Biochemist: This site on a DUF600 family protein mixes acidic side chains, nonpolar helical surface and polar strand residues. How does one nanobody satisfy all that chemistry?

The target sequence is: MKGFEDAFTDLQAEFVSLCMEYTNGNVDKIYIYIYQDTSQKMFNAIFVKGNDVIPAGNFADDEASDEFLSIGTKDINKLVELCDSYQQKCPNEYKLEFDVATHKFDASYRYDNYTKSGISPVSELMSWYGEIKKMV

The starting nanobody is: QVQLVESGGGMVQPGGSLRLSCAASGFEFSSYWMSWVRRAPGKGPEWVSTISRDGDYINYADSVKGRFTISRDNAKNTLYLQMNSLKPEDTALYYCAALQGWYNILHWGQGTQVTVSS

The two are predicted to dock like this:
């Protein structure tokens, strides 16, 4: 059995692979937002290409975009299952960053139940979108 | 190419009115629930209003009820927000969004700036 950290990183890399397949690698940077608790799960992404900051839903037609978001949202269960199997606390919020040219991967996590605190994952994603726009 | 292009923002005095438009292209506009979301300076984004596919269901944030009216014209692929009795706290960048279901955000635009100042 892999150590937890390696298995956890590999599983997060699968979300990057989903984004790479969806974009056909035709972006410079990938930003992935994942939220989960017992009440709700949400996967989304933001892409950067040149000076454009592109919501993942805007990148392709509506059928492909809807499928992409649905697959990523279902795949969140794999993260929860992995954490449970290693008896590790599963983060509620993941902010993953991937640079396509350099393959640099960064992750940050929060362990706050947003359903209990009344925080909206969509609002947090939109806030991050605003911060990403400042960096371009 | 999916696009949502917001327009109609600008500077207005307190008590004034503005009408925002959001032109949609590259997707089946009539198939989606639509929302307005705003981001005020120094604050996180705030949900403003949501409208169902055919306009039969409409909801507003408490902070805008009675002052703002959401509408859509599916023949023109356009979403609208009529904003009346504007207050300084309505100052924000306003985004048009299409929803996946009504819990995730699928498409959104660049936003249009509304500034309410005396």
């Amino acid at each position: 059995m892999k150590g937890f950290e390696d298995a956890f990183t590999d599983l997060q890399a699968e979300f990057v692979s989903l984004c790479m397949e969806y974009t056909n690698g035709n972006v410079d940077k990938i930003y992935i937002y994942i939220y989960q608790d017992t009440s709700q799960k949400m996967f989304n992404a933001i892409f950067v290409k040149g000076n454009d900051v592109i919501p993942a839903g805007n990148f392709a037609d509506d059928e492909a975009s809807d499928e992409f978001l649905s697959i990523g949202t279902k795949d969140i269960n794999k993260l929860v299952e992995l954490c449970d199997s290693y008896q590790q606390k599963c983060p509620n919020e993941y902010k993953l960053e991937f640079d396509v040219a350099t393959h640099k991967f960064d992750a940050s996590y929060r362990y706050d139940n947003y359903t209990k605190s009344g925080i909206s994952p969509v609002s947090e994603l939109m806030s991050w979108y605003g911060e990403i726009k400042k960096m371009v | 190419q999916v696009q949502l292009v917001e327009s109609g923002g600008g500077m207005v005095q307190p008590g004034g009115s503005l009408r925002l438009s959001c032109a949609a292209s590259g997707f089946e506009f009539s198939s989606y629930w639509m929302s307005w979301v705003r981001r005020a300076p120094g604050k996180g984004p705030e949900w403003v209003s949501t409208i169902s596919r055919d306009g039969d269901y409409i909801n507003y944030a408490d902070s805008v009820k009675g002052r703002f009216t959401i509408s859509r014209d599916n023949a023109k692929n356009t979403l609208y927000l009529q904003m009346n009795s504007l207050k300084p706290e309505d100052t924000a960048l306003y985004y048009c969004a299409a929803l996946q279901g009504w819990y995730n955000i699928l498409h959104w635009g660049q936003g249009t700036q509304v500034t309410v100042s005396s």

Structural biologist: We can compare a ranked series of variants, each made from the working design, meaning the best so far. Structures and outcomes alike are computational, coming from prediction rather than an assay. Swaps are always in the binder, and numbering runs sequentially along each chain, without an antibody scheme.

Biochemist: Would N104→S with I105→N, in CDR3, hurt the binder's grip?

Structural biologist: Yes, it is predicted to weaken binding. Binder N104 hydrogen-bonds to target N44 and the F43 backbone, while binder I105 rests against target V122 and M126. The variant has no reliable placement, but serine may fall short of the strand, and asparagine suits a nonpolar patch poorly.

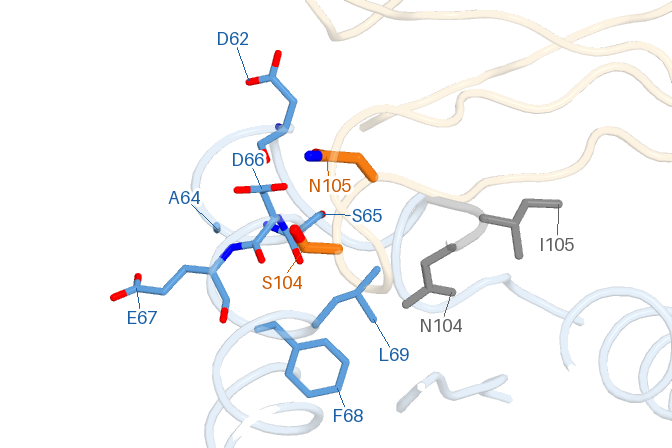
N104→S and I105→N laid onto the earlier pose near target S65, D66 and L69, with old side chains gray, new ones orange and target residues blue. These views use one predicted model apiece and draw its polar contacts as dashes; the text follows the consensus of the predictions, so the two can differ.

Biochemist: What is the verdict on Q100→D with Y103→I?

Structural biologist: Detrimental, by prediction. In CDR3, Q100 hydrogen-bonds to target D66 and S70, while Y103 only grazes target K41, M42 and V122. The new arrangement is uncertain, though an aspartate beside target D66 would plausibly be repelled.

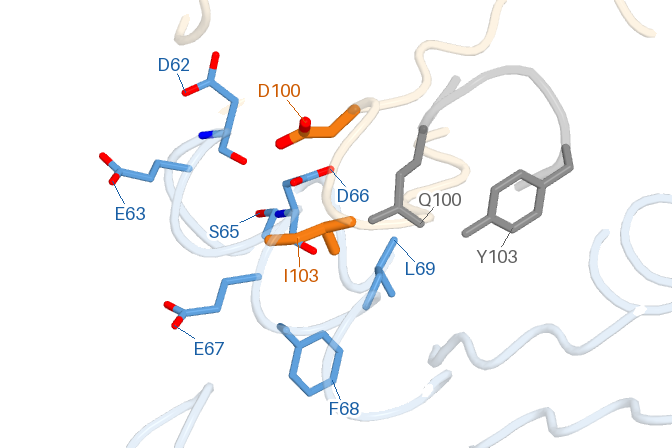
Q100→D and Y103→I laid onto the earlier pose, with target D62, D66 and L69.

Biochemist: Is combining Q100→M, I105→W and L106→S likely to strengthen binding?

Structural biologist: No, the prediction is weaker binding, with no dependable pose. Methionine cannot reproduce glutamine's hydrogen bonding, tryptophan may crowd target V122 and M126, and serine lacks the bulk that binder L106 sets against target S65 and L69. The start remains the working design.

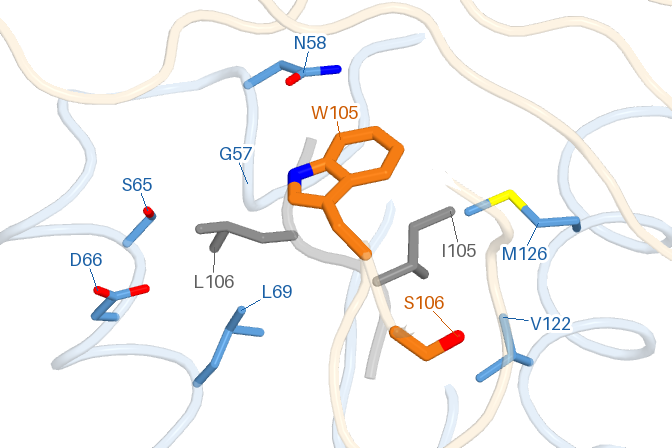
I105→W and L106→S, with target S65, L69, V122 and M126.

Biochemist: Would F27→Y with Y103→N likely compromise the hold?

Structural biologist: Unlikely; the predicted hold tightens greatly. Where tyrosine only brushes the target, binder N103 hydrogen-bonds to target Q40 and the K41 backbone, and binder W102 now leans on Q40. Binder L106 loses its backbone bond to target G57, and binder W108 its contact with target I46. In CDR1, either ring at 27 lies against target D62. A compact amide fitting the strand seems the likelier explanation, though neither swap is isolated. Both enter the working design.

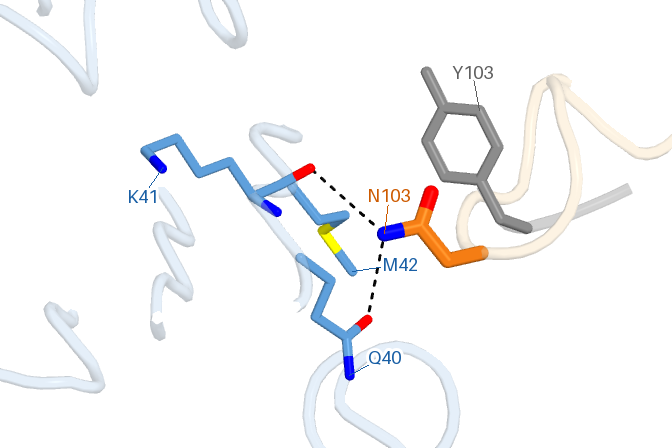
Y103→N, with target Q40, K41 and M42.

Biochemist: Does Y27→H with Q100→N make a better or a worse binder?

Structural biologist: A far worse one, as modelled, and its placement is unresolved. Asparagine keeps the amide but is a carbon shorter, so it may not reach target D66 and S70. Histidine also offers target D62 a smaller ring.

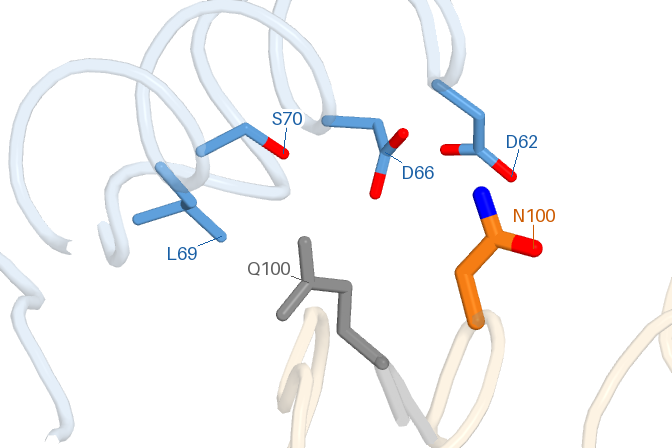
Q100→N, with target D62, D66, L69 and S70.

Biochemist: What would you expect Q100→N, N103→M and N104→V to do to binding strength?

Structural biologist: I would expect them to weaken it greatly. No trustworthy pose emerges, but methionine and valine lack the amides that link CDR3 to the target strand from Q40 to N44. Shortening binder residue 100 may add to the cost.

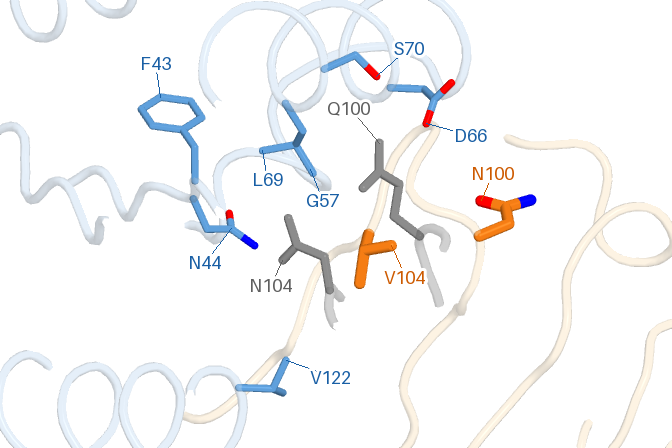
N104→V and Q100→N laid onto the earlier pose, with target F43, N44, D66 and S70.

Biochemist: Would Y32→S with L106→I hurt the grip?

Structural biologist: Yes, predicted binding falls sharply. In CDR1, Y32 lies against target D62 and hydrogen-bonds to it, whereas serine makes no lasting contact. Binder I106 keeps leucine's contact with target S65 and adds D66 and L69, and binder H107 gains a hydrogen bond to target D62. Losing the tyrosine may outweigh those gains, although isoleucine's branching could also matter.

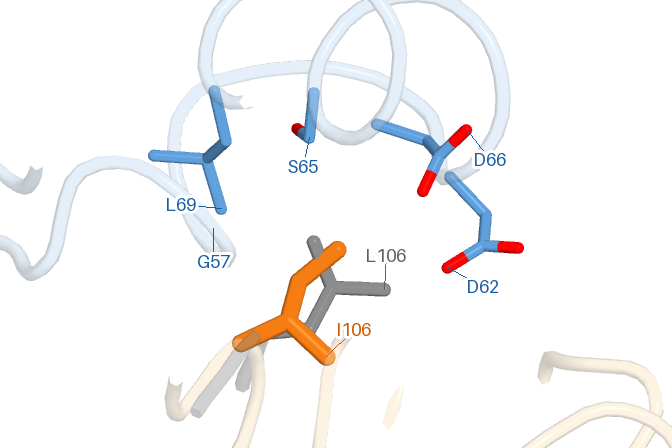
L106→I, with target S65, D66 and L69.

Biochemist: Your verdict on Q100→Y, N103→S and L106→Y?

Structural biologist: Strongly detrimental in the prediction, which finds no convincing pose. The rings may fit poorly along the target helix bearing S65 and L69, and serine may be too short to bridge target Q40 and K41.

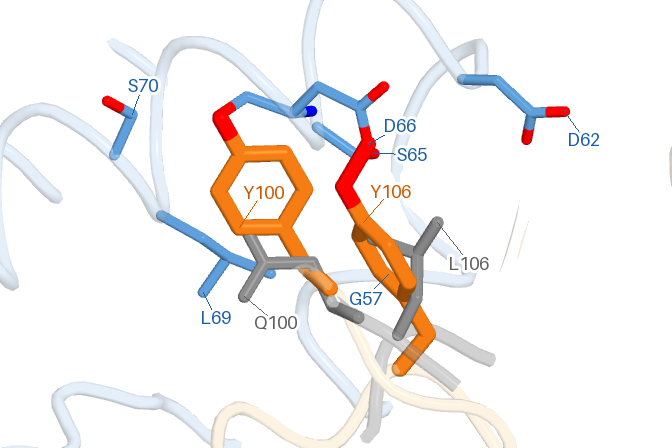
L106→Y and Q100→Y, with target S65, D66, L69 and S70.

Biochemist: Is Y32→L with I105→H likely to strengthen binding?

Structural biologist: No, it is expected to weaken it greatly. Leucine has no hydroxyl for target D62, and histidine brings polarity to target V122 and M126. Those are inferences from the old contacts, since the new ones are uncertain.

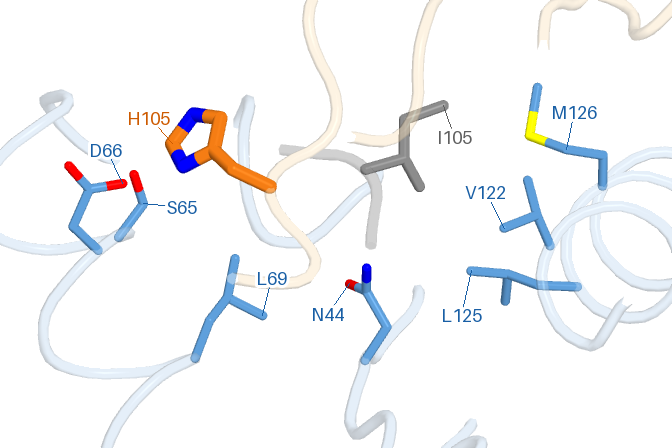
I105→H, with target N44, V122 and M126.

Biochemist: Would N103→S with L106→F compromise the hold?

Structural biologist: Yes, severely, according to the prediction. The binder has no clear placement. Serine may give up the bonds to target Q40 and K41, while a rigid phenyl ring may not fit where leucine meets target S65.

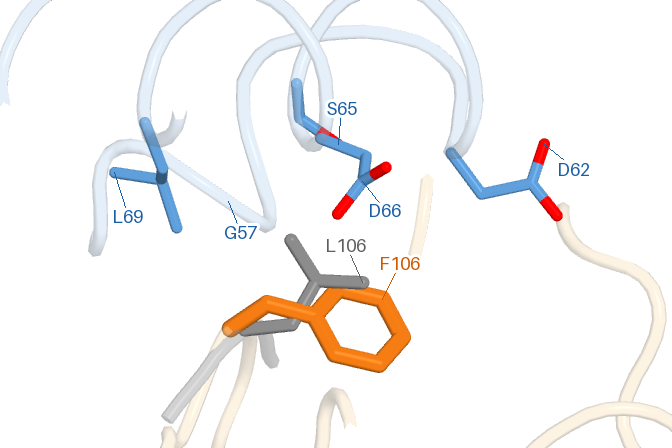
L106→F laid onto the earlier pose, with target G57, S65 and L69.

Biochemist: Better or worse with Q100→I, N104→Y and L106→S?

Structural biologist: Much worse, as computed, with the geometry left unsettled. Isoleucine's side chain cannot hydrogen-bond to target D66 or S70, tyrosine may be too large beside target F43 and N44, and serine offers target S65 less surface. Any of these could contribute.

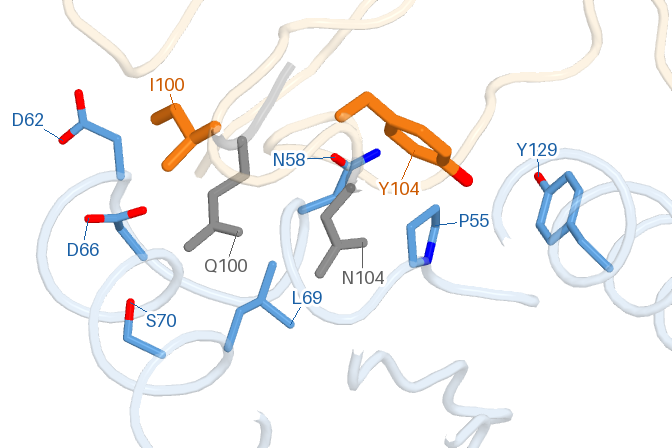
N104→Y and Q100→I laid onto the earlier pose, with target D66, L69 and S70.

Biochemist: What should Q100→Y and L106→Y do by themselves?

Structural biologist: Weaken predicted binding greatly, even with binder N103 intact. Binder Y100 lies along the helix and bonds to the target D66 backbone, but loses glutamine's hydrogen bonds to the D66 and S70 side chains. Binder Y106 spreads over target G57, S65 and L69 and bonds to D62. The added contact evidently does not compensate.

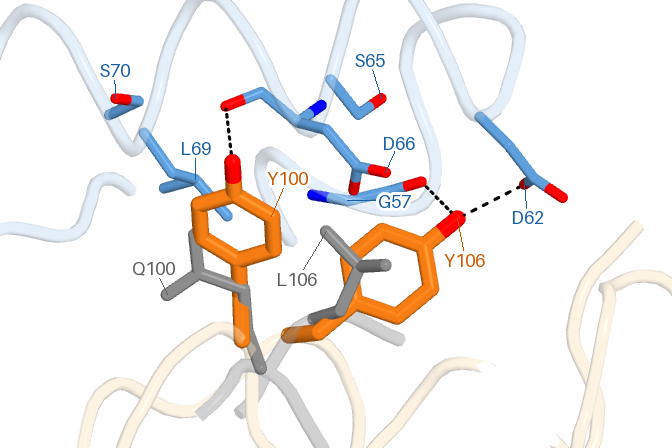
L106→Y and Q100→Y, with target G57, D62, D66 and S70.

Biochemist: Would Q100→H with W102→N hurt the grip?

Structural biologist: No, it is predicted to improve it. Binder H100 keeps the hydrogen bonds to target D66 and S70 and packs against both, as well as L69. Binder N102 gives up tryptophan's contact with target Q40. Meanwhile, binder Y32 gains packing and a hydrogen bond at target D66, and binder L106 touches target G57. A small polar ring may suit this helix, though the swaps cannot be separated. Both join the working design.

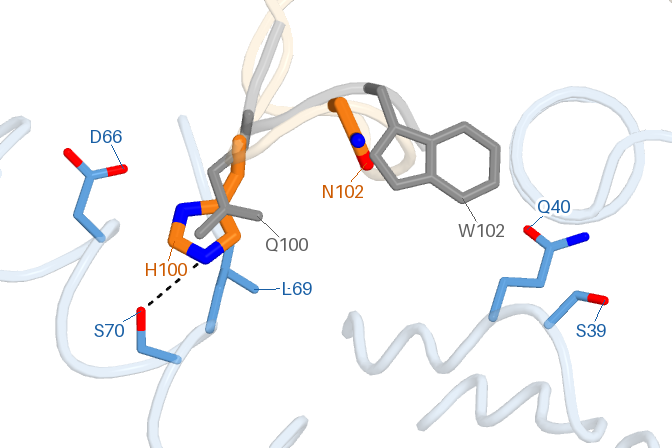
Q100→H and W102→N, with target Q40, D66, L69 and S70.

Biochemist: And the verdict on E28→T, S31→R and W33→A, all in CDR1?

Structural biologist: Beneficial, as modelled. Binder E28 hardly reaches target D62, whereas threonine hydrogen-bonds to it through backbone and side chain. Binder residue 31, previously without a stable partner, forms a salt bridge to target D66. Neither residue at binder position 33 holds a contact. Some packing on target G57, S70 and S127 goes, but better charge matching with the acidic helix plausibly outweighs that. The working design takes all three swaps.

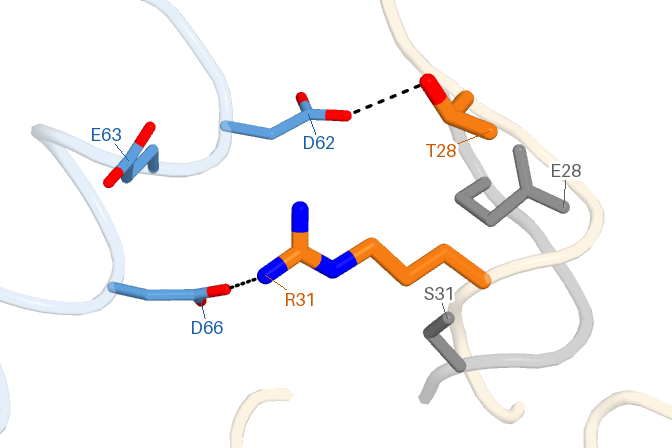
S31→R and E28→T, with target D62, E63 and D66.

Biochemist: Are Y32→S, N103→S and N104→S together likely to strengthen binding?

Structural biologist: No, computed binding is far weaker, without a reliable pose. Serine is polar but probably too short to replace the tyrosine at target D62 and D66, or the asparagines along the target strand.

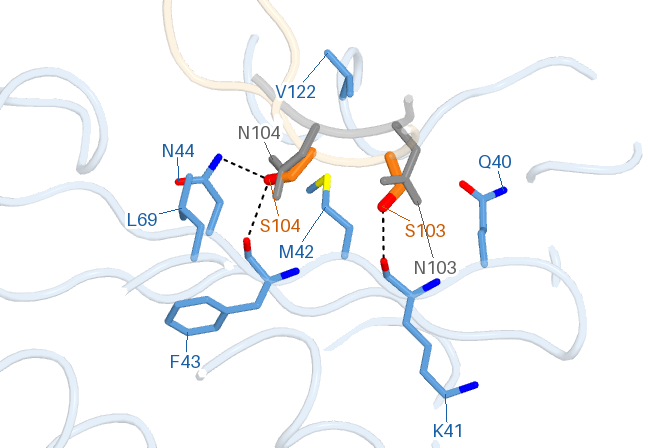
N104→S and N103→S, with target Q40, K41, M42, F43 and N44.

Biochemist: Would Y27→K with L106→Y likely compromise the hold?

Structural biologist: Yes, the predicted loss is large. Binder Y27 only skims target D62, while lysine forms a salt bridge to it and bonds to the target A60 backbone. Binder Y106 extends beyond leucine's contact with target L69 to G57, S65 and D66, hydrogen-bonding to D66. However, binder T28 and R31 lose their bonds to those aspartates, so the new side chains may compete for the same partners.

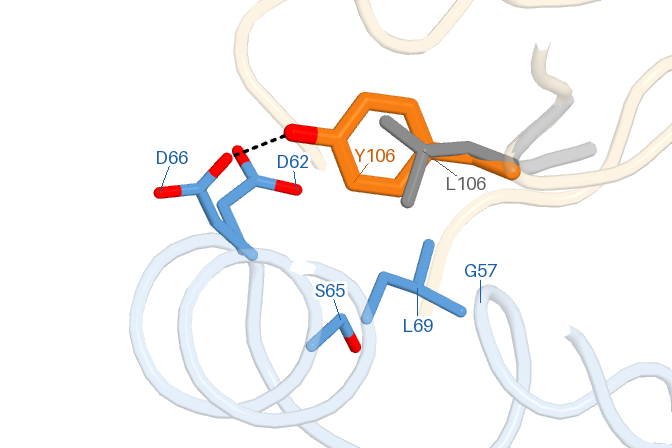
L106→Y, with target G57, D62, S65, D66 and L69.

Biochemist: Which design ranks best overall?

Structural biologist: The one carrying F27→Y, E28→T, S31→R, W33→A, Q100→H, W102→N and Y103→N. It is predicted to bind far better than the start, with a confidently modelled interface.

Its sequence is: QVQLVESGGGMVQPGGSLRLSCAASGYTFSRYAMSWVRRAPGKGPEWVSTISRDGDYINYADSVKGRFTISRDNAKNTLYLQMNSLKPEDTALYYCAALHGNNNILHWGQGTQVTVSS

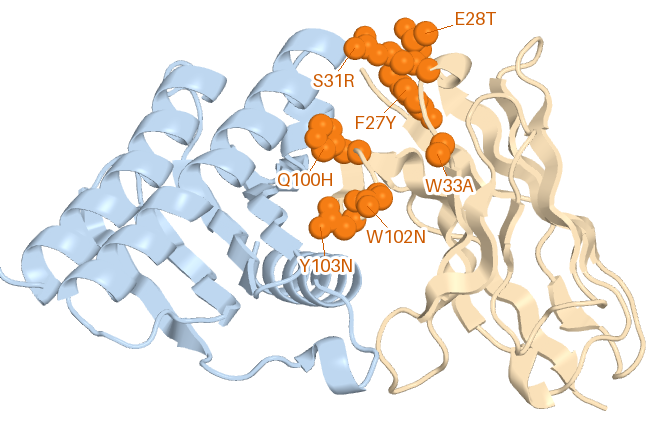
The whole final complex, with the target pale blue, the binder pale orange and side chains that differ from the start as orange spheres.

Biochemist: So what does this target want from a binder?

Structural biologist: The predictions favor hydrogen-bond donors and well-placed positive charge facing target D62 and D66, supplied by binder T28, R31, Y32 and H100. Along the target strand from Q40 to N44, they favor compact amides at binder 103 and 104. Nonpolar contact comes from binder I105 on target V122 and M126, binder L106 on target L69, and the unvaried framework W108 on target P55, M126 and Y129.

Because the swaps come in groups, the warnings are inferences. In the binder, the predictions argue against losing the tyrosine at 32, replacing either strand-facing asparagine, putting polar or oversized residues at 105, or exchanging the leucine at 106. At 100 they favor histidine or glutamine over shorter, acidic, nonpolar or bulkier side chains.